# Reading a minibinder interface, one step at a time

The target is an archaeal PAC2 family protein.

Target sequence: MWQKLEVHHAGALKKPALLVSLSTSIPQYRALYSQARELASYMMKKMKFVPLASLYSSALSPEVAVREDGTVSLVVNQFHLHRGKRDIVLFGGDSSPLDDQYEFSDAVLTYARRLGVGEVYSIGARWTEAPLSPDQTPAVLGFATDLVGVNELKSHGVELIKDEPAPFFASMVVGLAKGYAMRGYKVSVNHGEPLPHPRSVARMLEVLSKMVGFEIDLDELQAPRGPSPMKPPDEGSIYH

Starting minibinder: MTKAFEQLLKISNETIVRRAVEFKVGDEAKLVENLKFEVLKQDEWQKIIEIRFKFKGKPIELVVVLEGDGEVTIFEKPQ

The two are predicted to dock like this:
């Protein structure tokens, strides 16, 4: 396992929380859509963040990005810092670990522990078969490392995920958090058509902002929209 | 298998493909030609669908990954 943490910012953080919002990855493919990317991008757009650290890992896709000017960069996931009433550390990127998810999670949580993080929130989303009706509030579901966290989820209207396995990095980082003296939360929003669904992004951020304790402008996500632009190709055929 | 994944697997391949294509090309989905898809993998942890079509004269290759926690990611193969 090869990993390097490049720290860009030093200084004490104020009761920091870690938000984890990574997209999955496939070697040699570029992520076009993921709900984690949509949530992180909106937060970066509406809140002031500064670079905090970059995590390089052999657990990530073994490829480089070649830029338009011929320079290269490694696949990297980044920690960004928002200062506020409570400091927010957002860990994001377009690459999730392919292997070594325990070791990758250890690197993330070890660094978060050194920053003084006491809570980690892993962000997810779930596609649903049925479109959301105009009056329907998207459901938010989750789980936590302990009963205090479970009660916190319930007090914010988060439905519990119960009695089932929860796979992959986004769940693993929560499962490991207790071993780093952190309370961990998985928070997932259901969403339907059209994609991306701004009401689902808005609902997730409404829940997270209240649980974590940050402010974010959601007006752009809640503005009235015209008729859905998402139409099936040619009258029920996708082979046209 | 999670309950989220069970529900995700109930969504037809055609619906998943339509959603991915519409995400890539938006309102211009009727301009899509030669649309084909193939399920590359399906087990208790993930489902992977490869999608190939032509749009405005250019070949496009997408991959949709459905994950065991209910997440969906859409990828594009760089040219």
């Amino acid at each position: 396992m090869w990993q390097k943490l490049e720290v860009h910012h030093a200084g004490a953080l104020k009761k920091p929380a870690l938000l984890v919002s990574l997209s999955t990855s496939i070697p040699q493919y570029r992520a076009l859509y993921s709900q984690a990317r949509e949530l992180a991008s909106y937060m970066m757009k509406k809140m002031k963040f500064v670079p905090l650290a970059s995590l390089y890992s052999s657990a990530l896709s073994p490829e480089v990005a070649v830029r338009e000017d011929g320079t290269v960069s490694l696949v990297v996931n980044q920690f960004h810092l928002h200062r506020g009433k409570r400091d927010i550390v957002l860990f994001g990127g377009d690459s999730s670990p392919l292997d070594d998810q325990y070791e990758f999670s250890d690197a993330v949580l070890t660094y978060a522990r050194r920053l003084g993080v006491g809570e980690v929130y892993s962000i997810g989303a779930r596609w649903t078969e049925a479109p959301l009706s105009p009056d329907q509030t998207p459901a938010v579901l989750g789980f936590a490392t302990d009963l205090v966290g479970v009660n916190e989820l319930k007090s914010h209207g988060v439905e519990l995920i119960k009695d089932e396995p929860a796979p992959f990095f986004a769940s693993m980082v929560v499962g490991l958090a207790k071993g780093y003296a952190m309370r961990g939360y998985k928070v997932s929003v259901n969403h339907g058509e059209p994609l991306p669904h701004p009401r689902s992004v808005a609902r997730m951020l409404e829940v997270l902002s209240k649980m974590v304790g940050f402010e974010i402008d959601l007006d752009e996500l809640q503005a009235p929209r015209g008729p859905s632009p998402m139409k099936p190709p040619d009258e029920g055929s996708i082979y046209h | 298998m999670t309950k989220a994944f069970e529900q995700l697997l109930k969504i037809s391949n055609e619906t998943i493909v339509r959603r991915a294509v519409e995400f890539k090309v938006g309102d211009e989905a009727k301009l899509v030609e030669n649309l084909k898809f193939e399920v590359l993998k399906q087990d208790e942890w993930q489902k992977i669908i490869e999608i190939r079509f032509k749009f405005k004269g250019k070949p496009i290759e997408l991959v949709v990954v459905l994950e065991g926690d209910g997440e969906v990611t859409i990828f594009e193969k760089p040219q």

Every structure and outcome here is a computer prediction, not a laboratory measurement.

## The binder's fourth strand and its surroundings

Step 1. What does Phe75Glu do to the binder's fourth strand, where the phenylalanine rests against target Thr24, Ser25, Ile26, Tyr29, Arg30 and Ala31?

Prediction: The modelled interaction gets weaker. Glutamate hydrogen bonds to the target backbone at Ser25 and Ile26, but probably pays more for burying its charge. The starting design remains the parent sequence, the best so far and the base for each step.

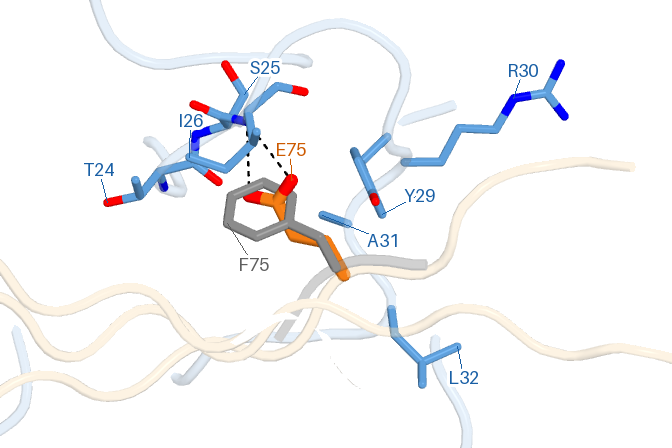
Phe75Glu, with the old side chain gray, the new one orange, and target residues, including Ile26 and Tyr29, blue. Only one of the repeated predictions is pictured each time, with dashes for its possible hydrogen bonds; the text counts only contacts that most of the models share.

Step 2. What about Phe75Ile at that site, together with Ala4Leu in the first helix, where alanine touches target Arg126?

Prediction: This variant is predicted to bind worse. Leu4 still meets Arg126, while Ile75 loses target Thr24, Arg30 and Ala31, suggesting a poorly filled site.

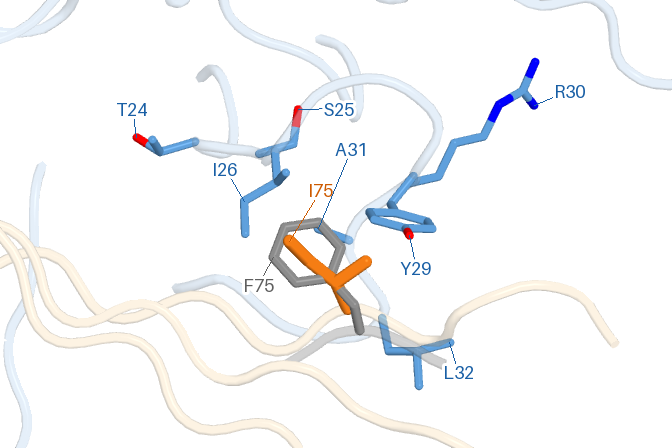
Phe75Ile beside target Ile26, Tyr29 and Ala31.

Step 3. Binder Trp45 lies in a loop against target Pro167 and Phe168, and third-strand Val63 meets target Ile26 and Tyr29. What follows from Trp45Arg with Val63Leu?

Prediction: The modelled interface is about as good as before, and neither mutation is kept. Arg45 retains only Phe168 and Leu63 only Tyr29; the contacts don't explain why this costs so little.

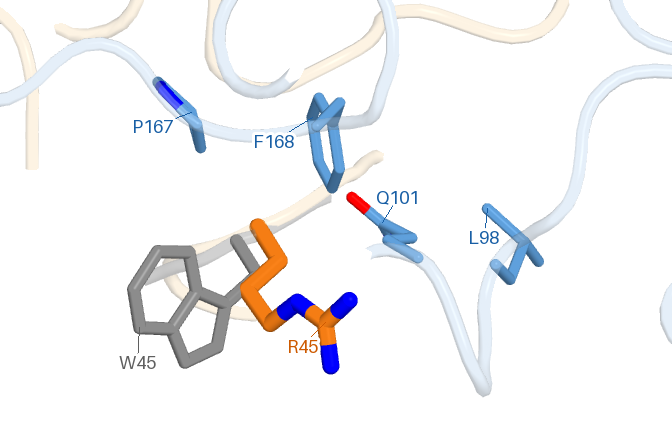
Trp45Arg near target Pro167 and Phe168.

Step 4. How do Lys24Met, Asp69Glu and Glu76Tyr fare together? Second-helix Lys24 touches target Leu32, loop residue Asp69 meets target Pro167 and Lys186, and fourth-strand Glu76 holds target Arg30 by backbone hydrogen bond and salt bridge.

Prediction: Modelled binding hardly changes, so the parent sequence stays. The binder shifts, and Glu69 forms salt bridges with target Arg126 and Lys186. Tyr76 keeps the backbone bond but gives up the charge pair, so gains and losses may cancel.

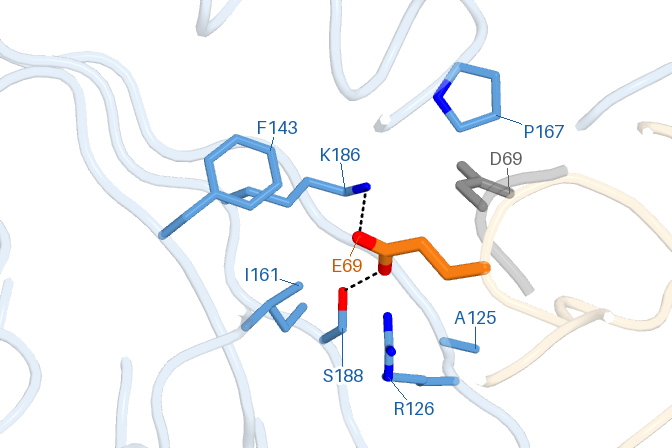
Asp69Glu among target Arg126, Lys186 and Ser188.

Step 5. What happens with Phe75Ile alone, replacing the ring beside target Ile26 and Tyr29?

Prediction: The modelled interface deteriorates sharply, and the binder cannot be placed reliably. Isoleucine branches close to the backbone, which may fit badly here. The milder loss in step 2 suggests that Ala4Leu cushions this mutation.

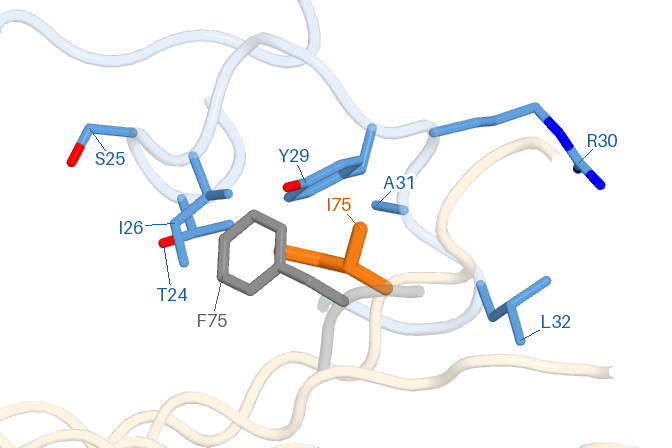
Phe75Ile with target Ser25, Ile26 and Tyr29.

Step 6. And Phe75Leu, which offers the same target patch an isomer of isoleucine?

Prediction: The modelled interaction gets stronger, and Leu75 enters the parent sequence. It keeps all the ring's partners except target Thr24, which binder Val65 picks up. Leucine branches farther from the backbone than isoleucine, so shape appears to matter alongside hydrophobicity.

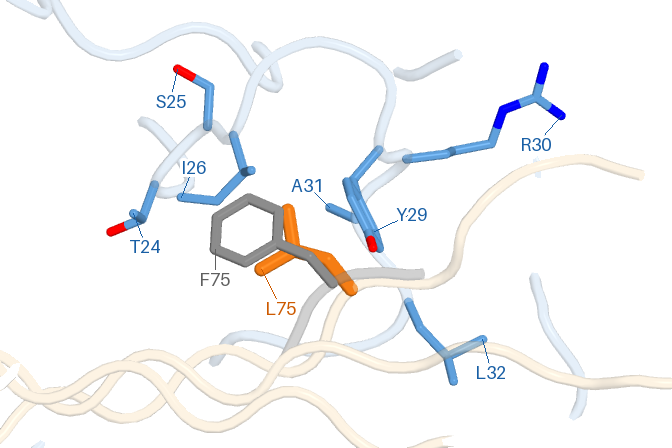
Phe75Leu against target Ile26, Tyr29, Arg30 and Ala31.

## The strand ends, loops and flanking contacts

Step 7. Third-strand Glu67 hydrogen bonds to target Thr24 and touches target Phe168, Glu76 pairs with the backbone of target Arg30, and Lys77 leans on target Tyr29. What do Glu67Arg, Glu76Pro and Lys77Phe do?

Prediction: The design is predicted to bind far worse, with no dependable placement. Proline lacks the amide hydrogen used in strand pairing, making it a plausible culprit, though its effect is not isolated.

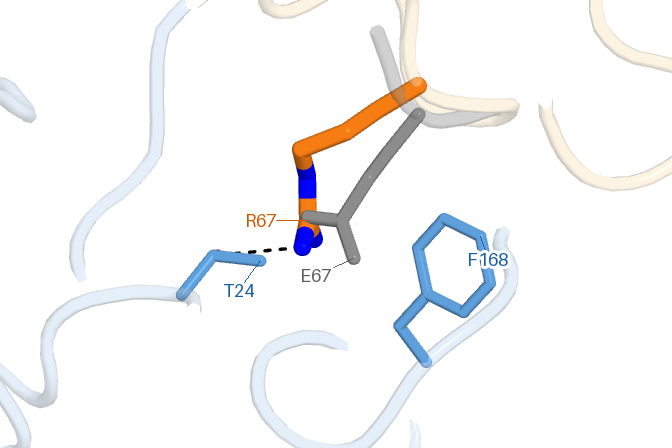
Glu67Arg beside target Thr24 and Phe168.

Step 8. What if Val63Leu comes with Pro78Lys? Val63 now touches target Tyr29, while Pro78, in the binder's tail, only grazes target Gln28, Tyr29 and Arg30.

Prediction: The modelled interface improves, and both mutations carry forward. Leu63 reaches target Ile26 as well as Tyr29. Lys78 adds a backbone hydrogen bond to Gln28 and a salt bridge to target Glu63, plausibly fastening the strand's end. Either mutation could contribute.

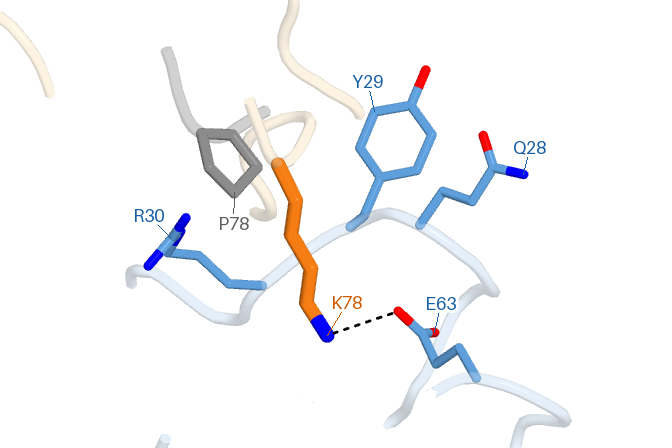
Pro78Lys with target Gln28, Tyr29, Arg30 and Glu63.

Step 9. How do Gly68Tyr, Asp69Val and Lys78Tyr play out? In the binder's loops, Gly68 skims target Pro167 and Phe168, while Asp69 and Lys78 form salt bridges with target Lys186 and Glu63, respectively.

Prediction: The modelled interaction gets much weaker. Tyr68 gains packing and Tyr78 keeps the backbone bond to target Gln28, but both salt bridges vanish. Losing a flexible glycine may also strain the loop.

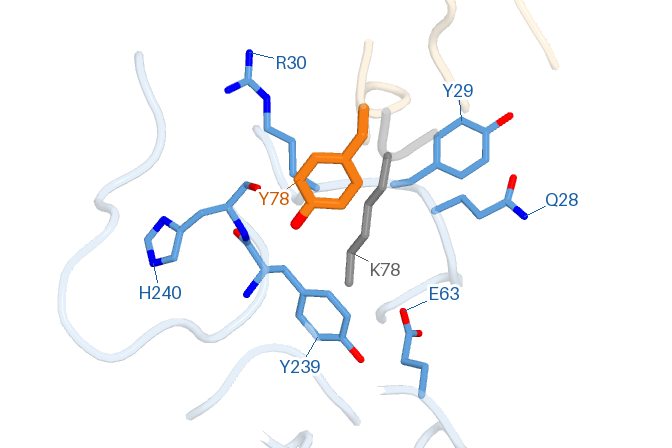
Lys78Tyr near target Gln28, Arg30 and Glu63.

Step 10. What comes of Phe23Ile, Trp45Gln and Thr73Tyr? Second-helix Phe23 sits against target Leu32, Tyr33, Pro196 and Pro229, Trp45 against target Pro165 and Pro167, and fourth-strand Thr73 against target Thr24 and Ser34.

Prediction: Expected binding stays level, and the parent sequence stands. Ile23 retains Leu32 and Tyr33, while Gln45 nearly lets go. The binder shifts, gaining contacts with target Met230 and Pro233 that may compensate.

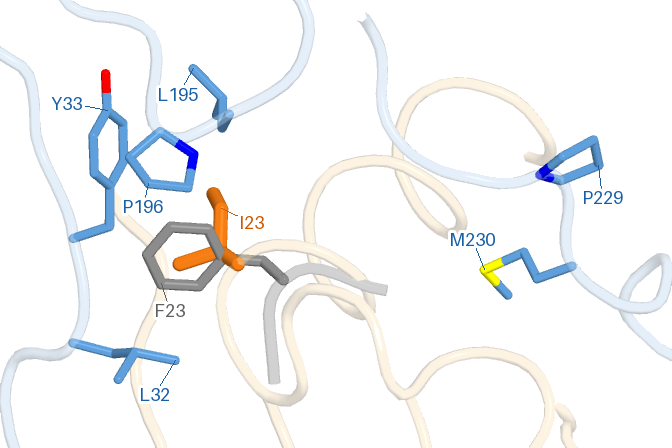
Phe23Ile among target Leu32, Tyr33, Leu195 and Pro196.

Step 11. What is the effect of Gln7Glu, Glu38Lys and Glu67Gln? First-helix Gln7 brushes target Thr128, first-strand Glu38 has no lasting target partner, and Glu67 meets target Thr24 and Phe168.

Prediction: This design is predicted to bind better and becomes the parent sequence. Gln67 keeps the same contacts without the charge, while Glu7 and Lys38 make no consistent ones. Elsewhere, binder Arg18 gains a salt bridge to target Glu193, and binder Arg19 engages target Trp127 and Thr128. The benefit may be indirect, and no single mutation can claim it.

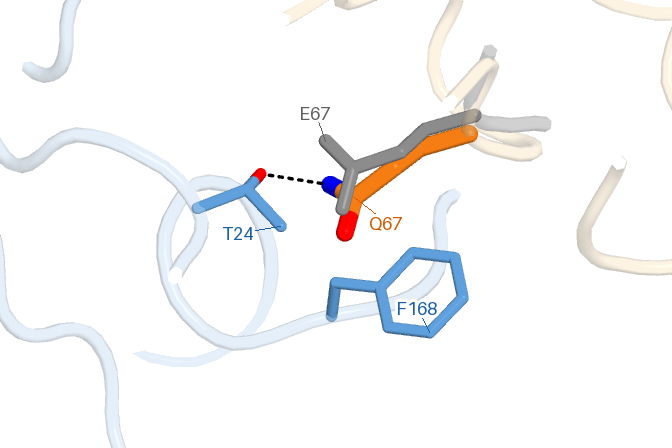
Glu67Gln next to target Thr24 and Phe168.

Step 12. What do Leu75Asp, Glu76Val and Lys77Thr do to the fourth strand? Leu75 nestles by target Ile26 and Ala31, Glu76 bonds to target Arg30, and Lys77 touches target Tyr29.

Prediction: The modelled interface deteriorates badly. Asp75 loses Ile26 and Ala31, and Val76 has neither the backbone bond nor the salt bridge to Arg30. As in step 1, negative charge at position 75 probably hurts.

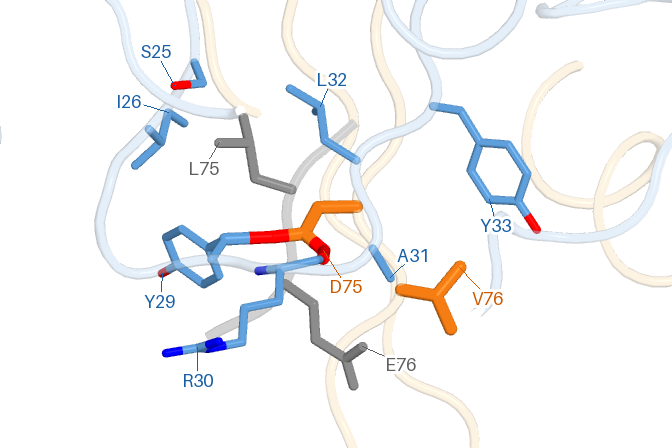
Leu75Asp and Glu76Val along target Ile26, Tyr29, Arg30 and Tyr33.

## The second strand and second helix

Step 13. Does Glu50Arg matter, reversing a second-strand charge with no stable target contact?

Prediction: The modelled interaction is essentially unchanged, and the mutation is dropped. Arginine finds no target partner either, presumably being too distant.

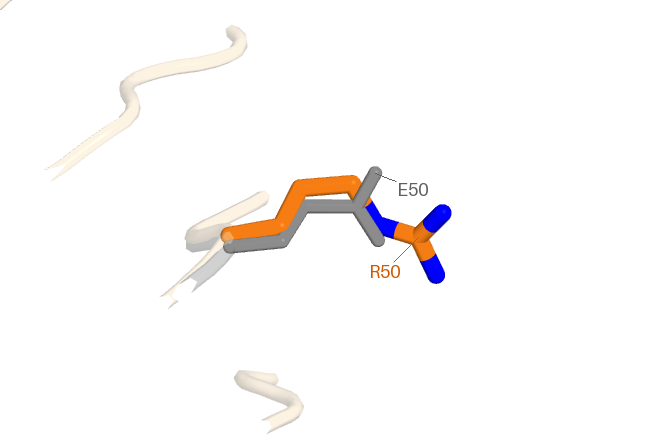
Glu50Arg, with no target residue near enough to draw.

Step 14. Second-helix Arg18 and Arg19 both form salt bridges with target Glu193. Arg19 also lies on target Trp127 and hydrogen bonds to the target backbone at Thr128 and Glu129, while binder Leu63 covers target Ile26 and Tyr29. What about Arg18Glu, Arg19Lys and Leu63Ala?

Prediction: The combination is predicted to bind worse. Both salt bridges disappear, Lys19 moves to target Pro194 and Leu195, and Ala63 loses Ile26. Any of these may contribute.

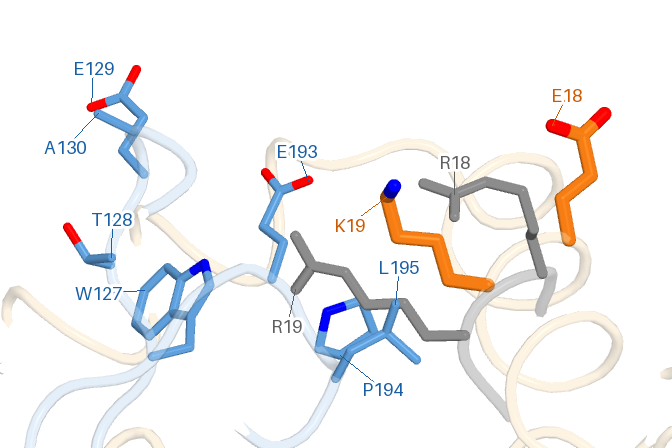
Arg19Lys and Arg18Glu near target Trp127 and Glu193.

Step 15. How does Arg19His, at that same Trp127 and Glu193 site, combine with Gln67Ser, where glutamine hydrogen bonds to target Thr24?

Prediction: Modelled binding holds roughly steady, leaving the parent sequence in place. His19 keeps Trp127, but the Glu193 salt bridges and the Thr24 bond go. A new backbone bond from binder Gly70 to Trp127 may offset them.

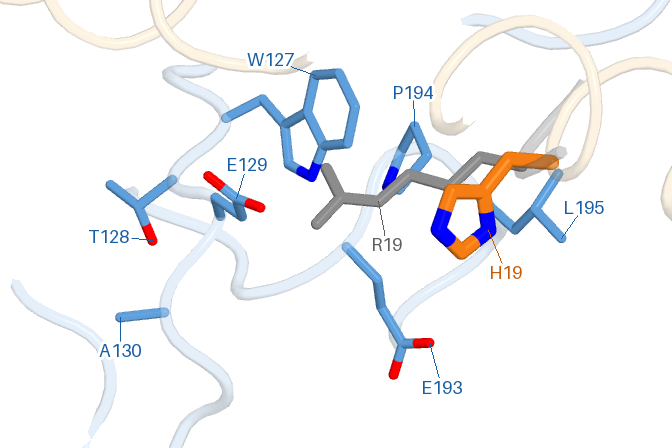
Arg19His beside target Trp127 and Pro194.

Step 16. What does Arg19Lys do alone, preserving the charge that faces target Glu193?

Prediction: The modelled interaction gets weaker. Lys19 still pairs with Glu193 but loses target Trp127 and the hydrogen bonds to the target backbone, and binder Arg18 loses its salt bridge. Charge alone seems unable to replace arginine's flat, hydrogen-bonding tip.

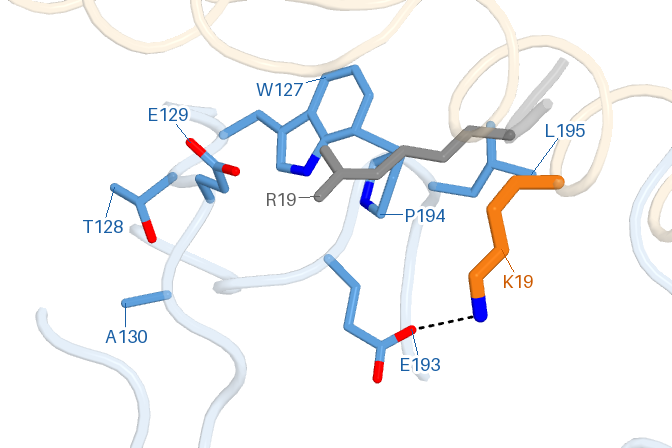
Arg19Lys with target Trp127, Glu193 and Pro194.

Step 17. What about Arg19Leu with Trp45Val, replacing the arginine at target Trp127 and Glu193 and the ring on target Pro165, Pro167 and Phe168?

Prediction: Here the modelled interface deteriorates. Leu19 touches Trp127 but cannot make arginine's polar bonds, and Val45 reaches only Phe168. Both losses could matter.

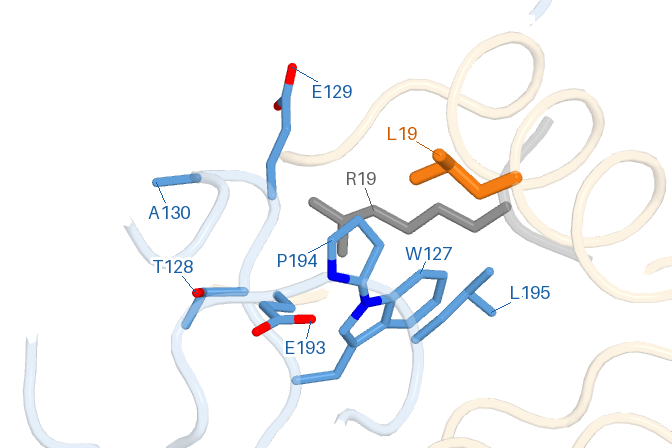
Arg19Leu near target Trp127 and Pro194.

Step 18. How do Arg19Trp and Trp45Leu fare at those same sites, joined by Phe23Ile, where the ring meets target Leu32, Tyr33, Leu195 and Pro196?

Prediction: The variant is predicted to bind about equally well and is not adopted. Trp19 spreads over target Trp127, Glu193 and Leu195, perhaps making up for the reduced reach of Ile23 and Leu45.

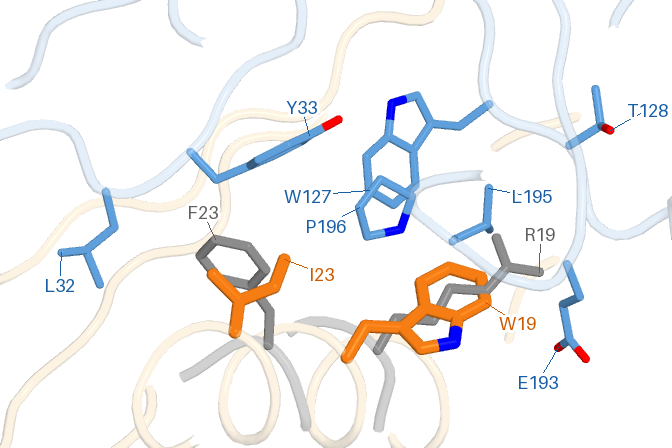
Arg19Trp and Phe23Ile among target Tyr33, Trp127, Leu195 and Pro196.

## The whole interface

The best design in the series comes from step 11. It carries Gln7Glu, Glu38Lys, Val63Leu, Glu67Gln, Phe75Leu and Pro78Lys, and is predicted to bind far better than the start, with a confidently modelled interface.

Final sequence: MTKAFEELLKISNETIVRRAVEFKVGDEAKLVENLKFKVLKQDEWQKIIEIRFKFKGKPIELLVVLQGDGEVTILEKKQ

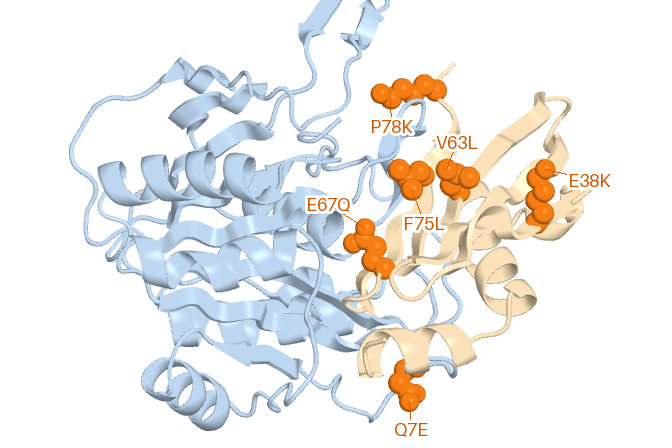
The final complex, with the target pale blue, the binder pale orange, and side chains that differ from the start as orange spheres.

The predictions favor a binder whose fourth strand and tail pair with the target backbone through positions 71, 74, 76 and 78. At position 75 they prefer leucine to phenylalanine, and disfavor isoleucine and acidic residues. Nearby, they favor Leu63 on target Ile26 and Tyr29 together with Lys78 reaching target Glu63. Neutral Gln67 at target Thr24 belongs to another favored combination.

On the second helix, Arg19 suits target Trp127 and Glu193 better than lysine does. Histidine and tryptophan, also flat, are tolerated there alongside other mutations. Binder Phe23 and Trp45 supply hydrophobic packing but appear more replaceable.

Combinations that disturb the strand at position 76, or remove the salt bridges of binder Asp69 and Lys78, are among the least favored, so the predictions argue for preserving those bonds.